# Designing a nanobody against a helix-turn-helix regulator

The target is a helix-turn-helix transcriptional regulator from Pseudomonadota.

Target sequence: MHRLINLLTGPWTTYILWLIRSQGPQRFGQLRKHMPKISAKVLTERLRMLEEEKIIDRFQEETIPPKVTYSLTKRGKELDKILDEINKIAKKWYRG

Starting nanobody, numbered sequentially along the chain: EVQLVESGGGLVQAGGSLRLSCVASGITLEKHITAWYRQPPGNERDWVATIHKDNDYDADSVKGRFTVSRDNAKNTLYLQMNSLEPEDTATYYCWDGNKDIWGQGTLVTVSS

A model of the two together, with the target as the first chain:
């Protein structure tokens, strides 16, 4: 319980997971477009945390310039129902 | 030259099955992040399923009905589509994330 709560309480963390889960593999720039107010430093920190927890995978593309893509792991997929319920509550509380 | 070529699309009755193939040349798919997307008529391209290493996952819209897989010996990505519904009607595209390249697409039409 405690470890999962700590994971989900960081700024932007749940939304990042929702984007990768719902829209498939995402590049850093794609995530930033959905979150125009997030700093690159904060987004990098959140993605690193999720990768360290093995919830997402990180892949550096062979393109020039190289691009980094993030995708969901099987462990990350286990959060589906939790993310859905959190999103439903957030929409209910903050939609007006 | 790097190419992805999709095949296996066609007309199928609701409840039916199809298997799509995406054959790659000029690249080796084994360690790449690869995915299927689809574009319904008159709509934007939507993500369907992704495979990378030992991890695969699919969109909620196809949950449990579609399976992505890869045959490394044939350098081919597959999409097994079961329990097809008319809403699955779309052009299906194969994508390689390492090179950011797309195939030409294969049309799937599901009739009621």
């Amino acid at each position: 319980m405690h470890r999962l709560i700590n994971l989900l309480t960081g700024p932007w963390t749940t939304y990042i997971l929702w984007l990768i889960r719902s829209q498939g593999p995402q590049r850093f720039g794609q995530l930033r477009k959905h979150m125009p107010k997030i700093s690159a430093k904060v987004l990098t920190e959140r993605l690193r945390m999720l990768e360290e927890e093995k919830i997402i995978d990180r892949f550096q593309e062979e393109t020039i310039p190289p691009k980094v893509t993030y995708s969901l792991t099987k462990r990350g997929k286990e959060l589906d129902k939790i993310l859905d319920e959190i999103n439903k509550i957030a929409k209910k509380w903050y939609r007006g | 030259e790097v190419q992805l070529v999709e095949s296996g699309g066609g007309l199928v009755q609701a409840g039916g099955s199809l298997r799509l193939s995406c054959v790659a040349s000029g690249i080796t798919l084994e360690k790449h992040i690869t995915a299927w997307y689809r574009q319904p008529p008159g709509n934007e391209r939507d993500w369907v399923a992704t495979i990378h290493k030992d991890n695969d996952y699919d969109a909620d819209s196809v949950k449990g009905r579609f399976t992505v897989s890869r045959d490394n010996a044939k350098n081919t990505l597959y999409l097994q589509m079961n329990s097809l519904e008319p809403e699955d009607t779309a052009t299906y595209y194969c994508w390689d994330g390492n090179k950011d390249i797309w195939g030409q697409g294969t049309l799937v039409t599901v009739s009621s």

The structures and binding effects described here may be plausible, but all are predictions and none has been measured.

## Polar contacts of CDR2 and CDR3

The first design, N55K/D56S in CDR2, is disfavored by the calculation relative to the start. Binder N55 had hydrogen-bonded to target D57 and the K74 backbone while resting against T73, and binder D56 had no stable contact. The variant cannot be placed reliably, and neither swap can be blamed alone.

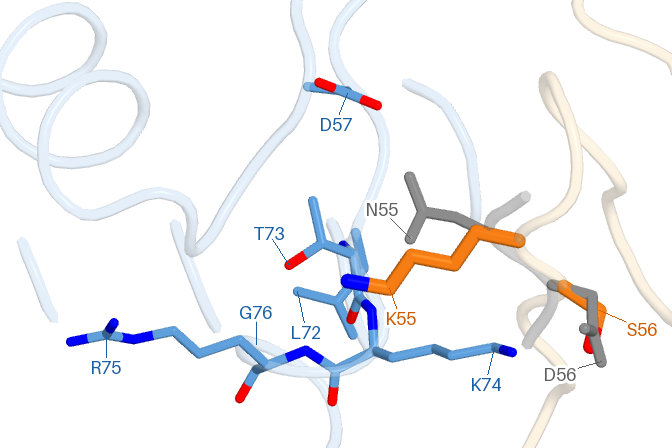
N55K/D56S laid onto the earlier pose near target D57, T73 and K74, with old side chains gray, new ones orange and target residues blue. In every panel, a dashed line is a polar contact in that particular model; the description keeps to bonds found in a majority of the models.

With D100R in CDR3, predicted affinity increases. The aspartate formed a salt bridge with target R27. The arginine lies along R27 despite their like charges and pairs with target E61, while binder D56 and K63 gain salt bridges to target K77 and D80. Its reach probably helps, and this design becomes the running best.

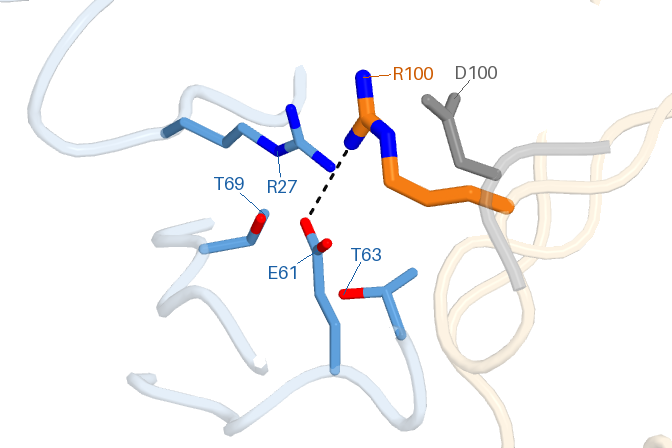
D100R with target R27, E61, T63 and T69.

## The P25–F59 patch and the neighboring CDR2 contacts

I33E, in CDR1, is strongly disfavored by the calculation. Both side chains lie against target P25 and F59, but glutamate brings a charge to this nonpolar patch, likely paying to shed water with no partner in return. Binder Y57 also loses its hydrogen bond to the target I20 backbone.

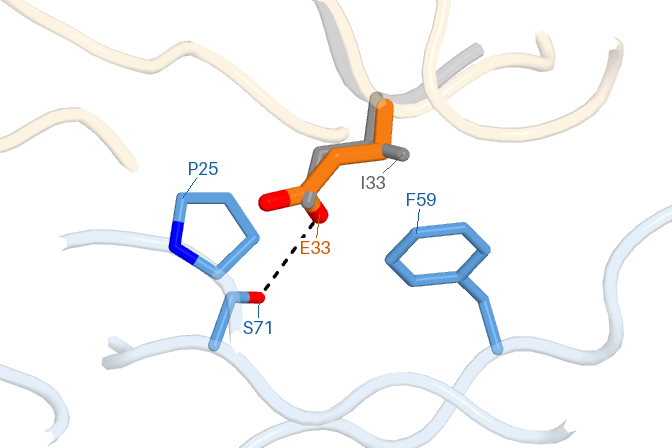
I33E with target P25, F59 and S71.

Next comes D56E in CDR2, and predicted affinity decreases sharply. In the running best, D56 holds target K77 through a backbone hydrogen bond and a salt bridge. Glutamate keeps the charge, yet no dependable binding mode emerges, which suggests that side-chain length matters here.

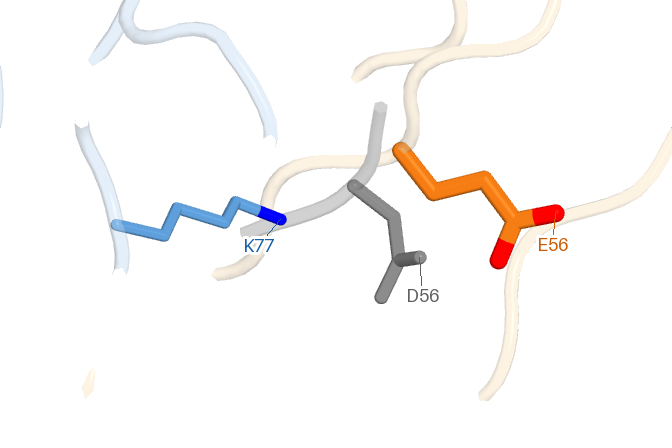
D56E with target K77.

The calculation heavily disfavors G97L in CDR3. The glycine only grazes target F59 and E61, and with leucine the model cannot settle on a complex. A bulky side chain may crowd the site or distort the loop.

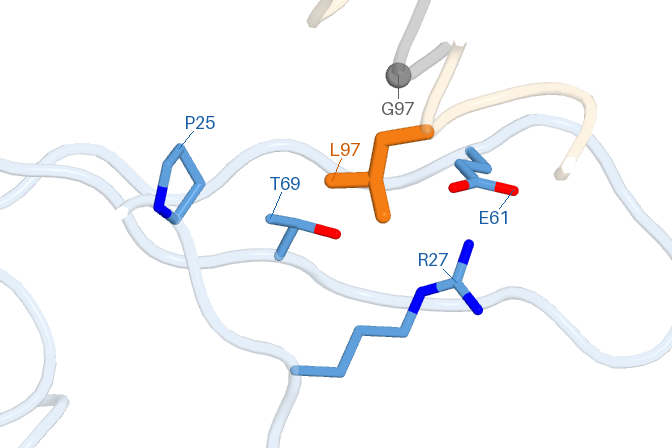
G97L with target P25, R27, E61 and T69.

For D56G, predicted affinity decreases greatly. Position 56 lets go of target K77, and although binder Y57 now touches that lysine, binder N55 loses its contacts with target D57, T73 and K74. The spreading loss suggests that aspartate helps hold CDR2 in shape.

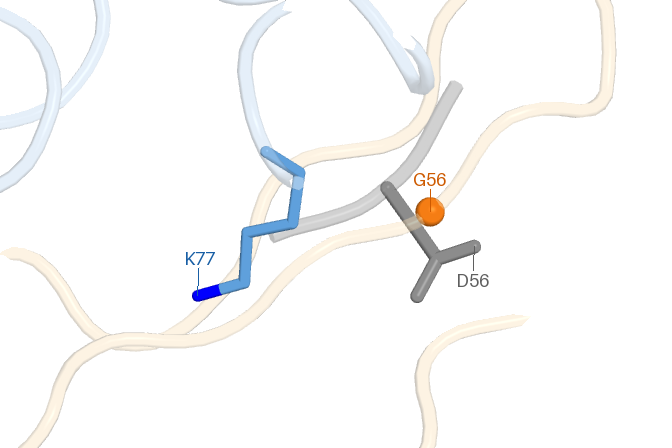
D56G with target K77.

H52K, also in CDR2, is strongly disfavored by the calculation. The histidine only brushes target D57 and S71, whereas lysine forms a salt bridge with D57 and hydrogen-bonds to S71 and the L72 backbone. However, binder N55 loses target D57 and T73, and framework W47 loses target S22. The new bonds may come at the cost of more useful ones.

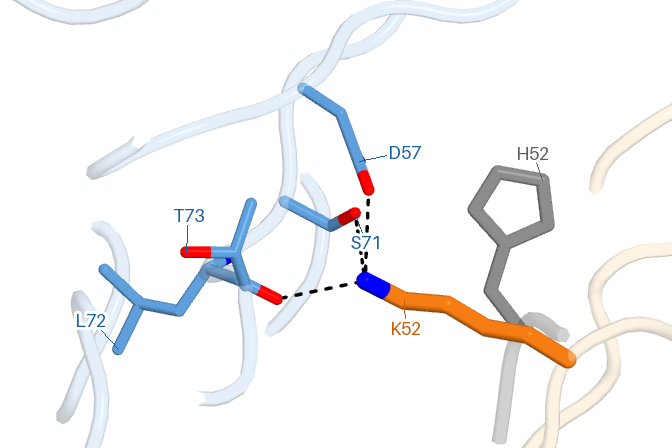
H52K with target D57, S71, L72 and T73.

The CDR3 pair W95A/G97D brings a large decrease in predicted affinity. W95 had covered target P25, and G97 sat at the edge of target F59 and E61. The variant has no trustworthy placement. Removing the large ring could be responsible, as could adding an acid near E61.

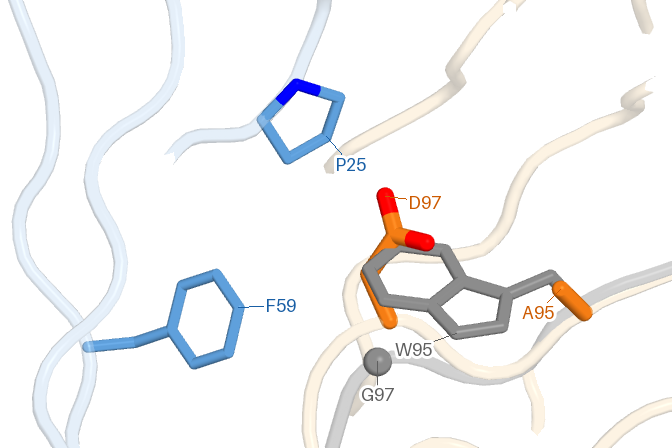
W95A/G97D laid onto the earlier pose, with target P25 and F59.

## CDR2 along target L72 to K77

With Y57S, predicted affinity decreases. The binder's tyrosine had hydrogen-bonded to the backbones of target I20 and L72 and nestled against R21, G24 and L72. Serine, probably too short to fill that space, touches only target K77. That lysine also gives up its bonds to binder D56 and pairs with binder D58.

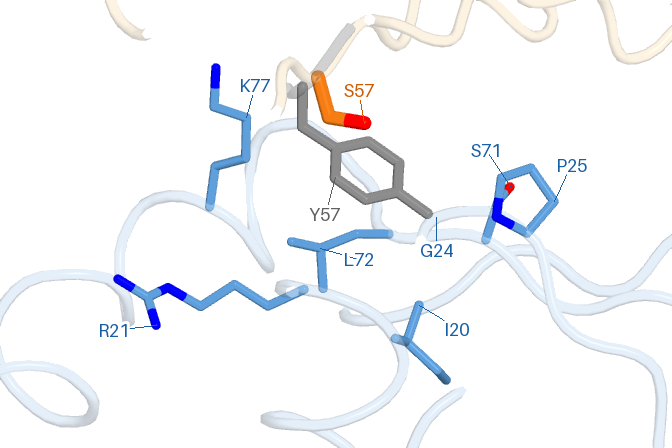
Y57S with target I20, R21, G24, L72 and K77.

Y57F is disfavored by the calculation as well. The ring contacts target L72 and K77, but without the hydroxyl the backbone hydrogen bonds disappear. Binder N55 loses its bond to target D57, and binder D56 its salt bridge. Together, these two designs suggest that the site needs a hydroxyl held out on a long side chain.

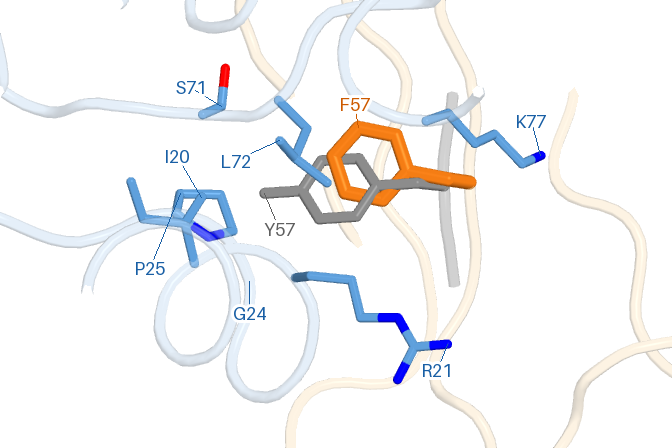
Y57F with target I20, R21, G24, L72 and K77.

Predicted affinity decreases steeply with N55P. The asparagine's contacts with target D57, T73 and K74 give way to an uncertain complex. Proline cannot donate hydrogen bonds and restricts the backbone, and either property could upset this loop.

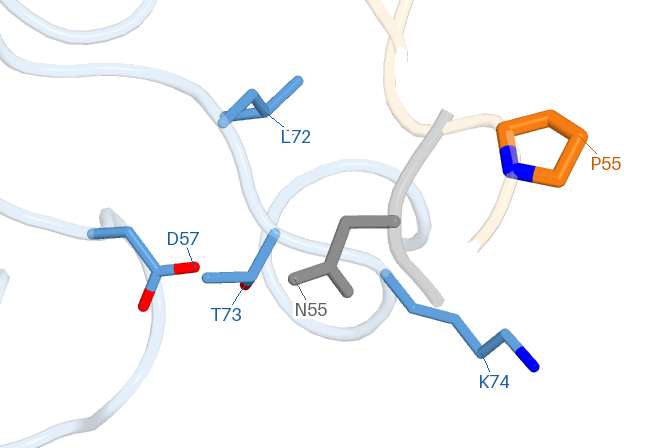
N55P laid onto the earlier pose, with target D57, L72, T73 and K74.

D56S, this time alone, is heavily disfavored by the calculation. Serine cannot reproduce the salt bridge to target K77, and no reliable arrangement is found. Since glutamate and glycine also fare badly, aspartate's combination of charge and short length seems important.

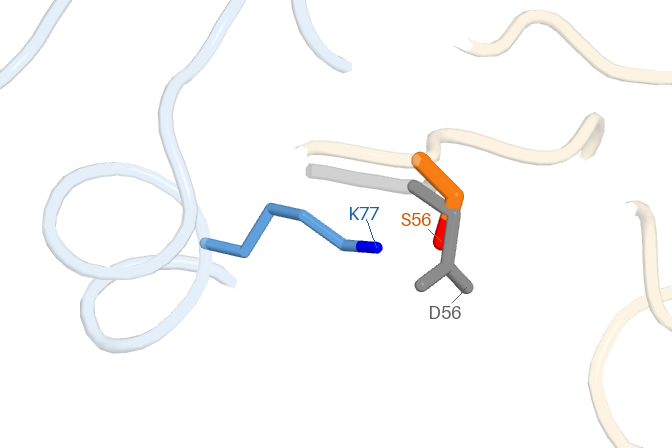
D56S with target K77.

Combining N55Q/Y57F decreases predicted affinity sharply. The design lengthens the amide that bonded to target D57 and K74 and removes the hydroxyl from the ring beside target I20 and L72, leaving the docking unresolved. Y57F alone cost less, so glutamine probably adds to the damage.

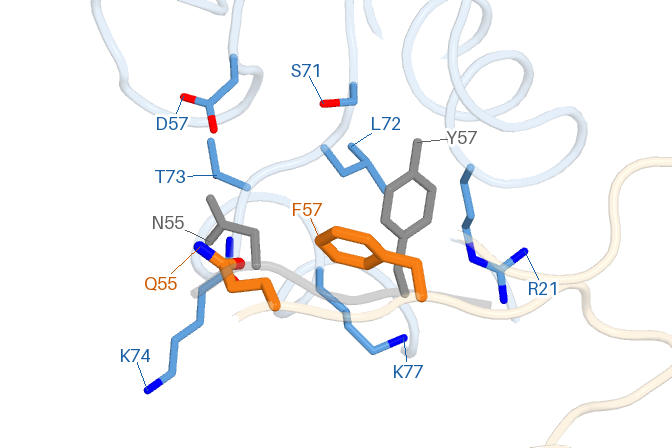
N55Q/Y57F with target R21, D57, L72, T73, K74 and K77.

## Around target F59 and D57

I33L/G97A, spanning CDR1 and CDR3, is favored by the calculation. Leucine keeps the contacts with target P25 and F59, and alanine sits against F59, which glycine only skimmed. Binder H52 and K53 take over target D57 from binder N55, and binder Y57 closes in on target I20. A snugger nonpolar fit is a plausible cause, though the credit cannot be divided. Both swaps join D100R in the running best.

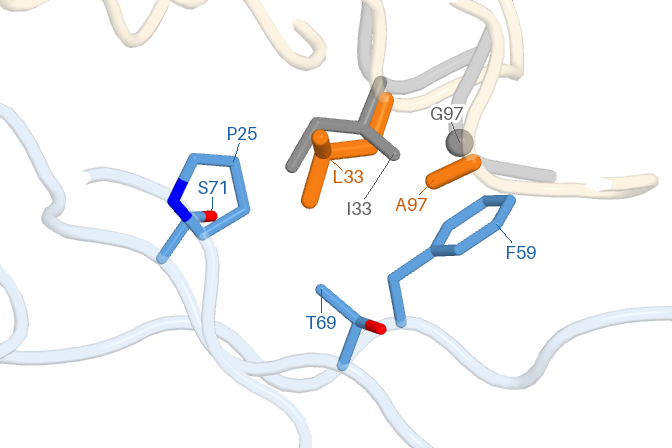
I33L/G97A with target P25, F59, T69 and S71.

With N98E in CDR3, predicted affinity decreases greatly. The asparagine lay against target F59 and E62 and hydrogen-bonded to both the backbone and side chain of E62. Glutamate keeps the F59 contact but loses those bonds and sets a negative charge beside E62, where repulsion is likely. Binder R100 also slips off target T63.

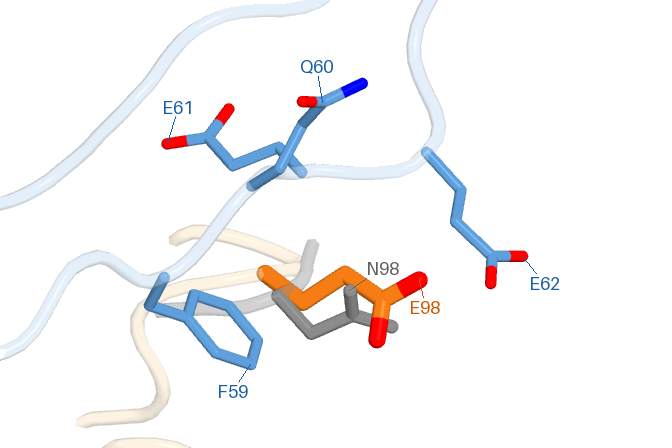
N98E with target F59, Q60, E61 and E62.

The calculation disfavors D58S in CDR2. The binder's aspartate has only a marginal contact with target R21 and serine has no lasting one, so direct contacts explain little. The effect may be indirect: binder K53 and K63 lose salt bridges to target D57 and D84, and binder Y57 draws away from target I20.

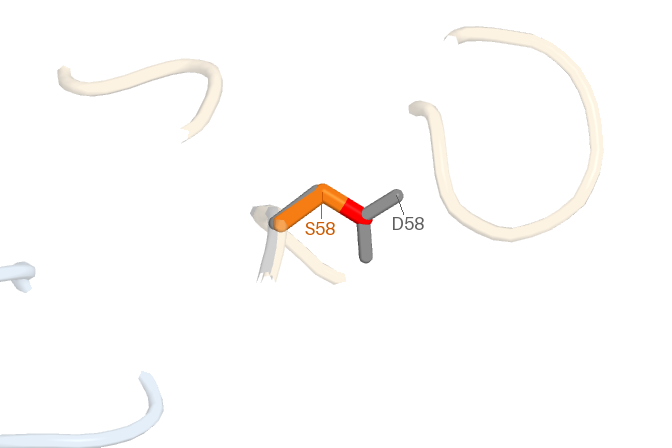
D58S, with no target residue near enough to be drawn.

N55Q on its own produces a large decrease in predicted affinity. Glutamine still touches target T73 and bonds to the K74 backbone, but binder H52 and K53 lose target D57, and H52 also leaves target F59. The extra methylene may push the neighboring loop out of position.

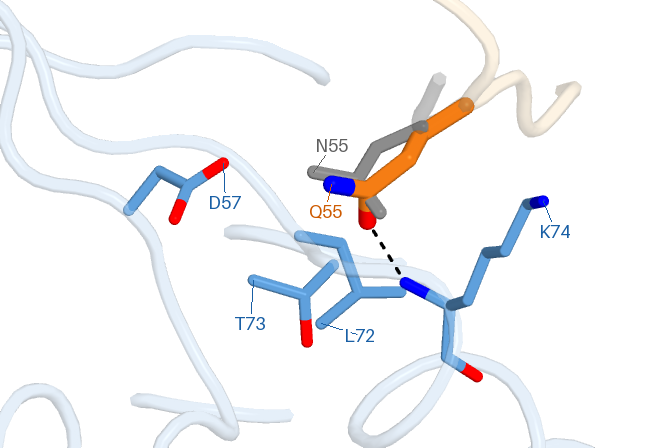
N55Q with target D57, L72, T73 and K74.

For H32N in CDR1, predicted affinity increases. Histidine hardly reached target F59, while the smaller asparagine settles against it, and binder L33 gains contact with target S71. Binder N55 takes target D57 back from H52 and K53, and binder N98 loses its bond to the target E62 side chain. Closer packing near F59 may outweigh the losses, and H32N enters the running best.

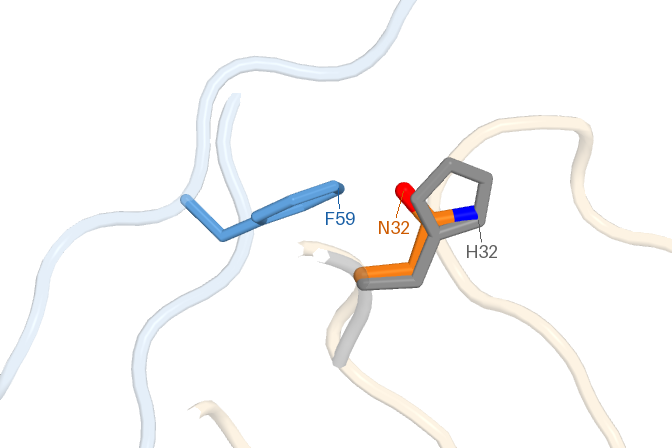
H32N with target F59.

N55Q/N98D is strongly disfavored by the calculation. It alters the asparagine bonded to target D57 and K74 along with the one bonded to the target E62 backbone, and the complex becomes uncertain. An acid beside E62 may be repelled, but N55Q was already costly alone, so the share of N98D is unknown.

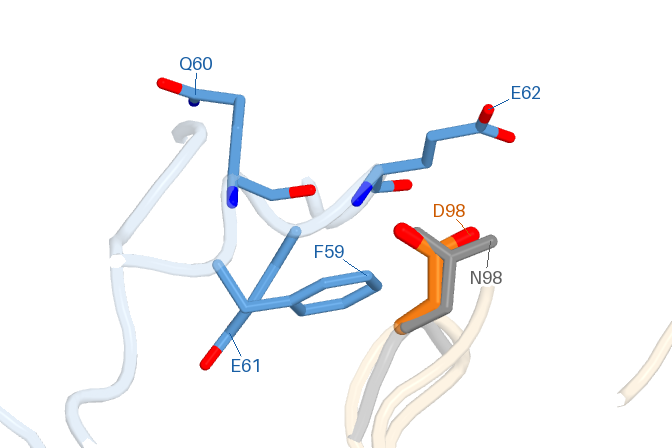
N55Q/N98D laid onto the earlier pose, with target F59, Q60, E61 and E62.

## The interface as a whole

The best design overall carries H32N/I33L/G97A/D100R. Its predicted affinity is far higher than that of the start, and its interface is modelled with confidence.

Final sequence: EVQLVESGGGLVQAGGSLRLSCVASGITLEKNLTAWYRQPPGNERDWVATIHKDNDYDADSVKGRFTVSRDNAKNTLYLQMNSLEPEDTATYYCWDANKRIWGQGTLVTVSS

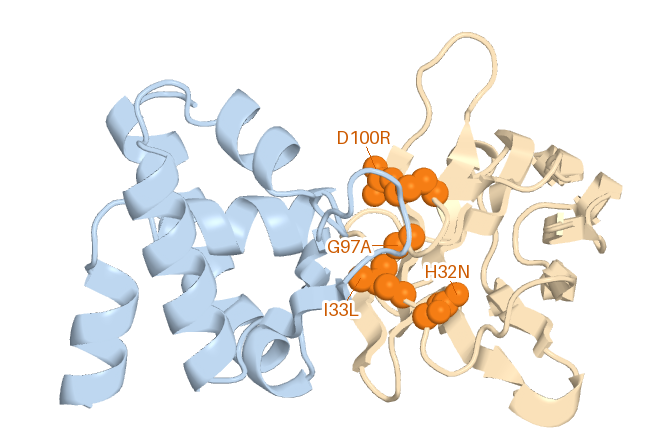
The final complex, with the target pale blue, the binder pale orange and side chains that differ from the start as orange spheres.

The predictions favor close, uncharged packing around target P25 and F59. Binder L33 touches both, W47, T50 and W95 cover P25, and N32, H52, A97 and N98 surround F59. They favor a nonpolar residue at 33 and compact ones at 32 and 97, with the evidence for L33 and A97 coming only from the pair.

In CDR2, they favor the original polar side chains: N55 against target D57, T73 and K74, D56 beside target K77, and Y57 bonding to the target I20 and L72 backbones. Keeping H52 and D58 is also preferred. In CDR3, they favor a neutral amide at 98 beside target E62 and an arginine at 100 that reaches target E61.

The calculation argues against an acid at 33 or 98, bulk at 97, lysine at 52 and loss of the Y57 hydroxyl. At 55 and 56, even one added methylene is predicted to weaken binding greatly.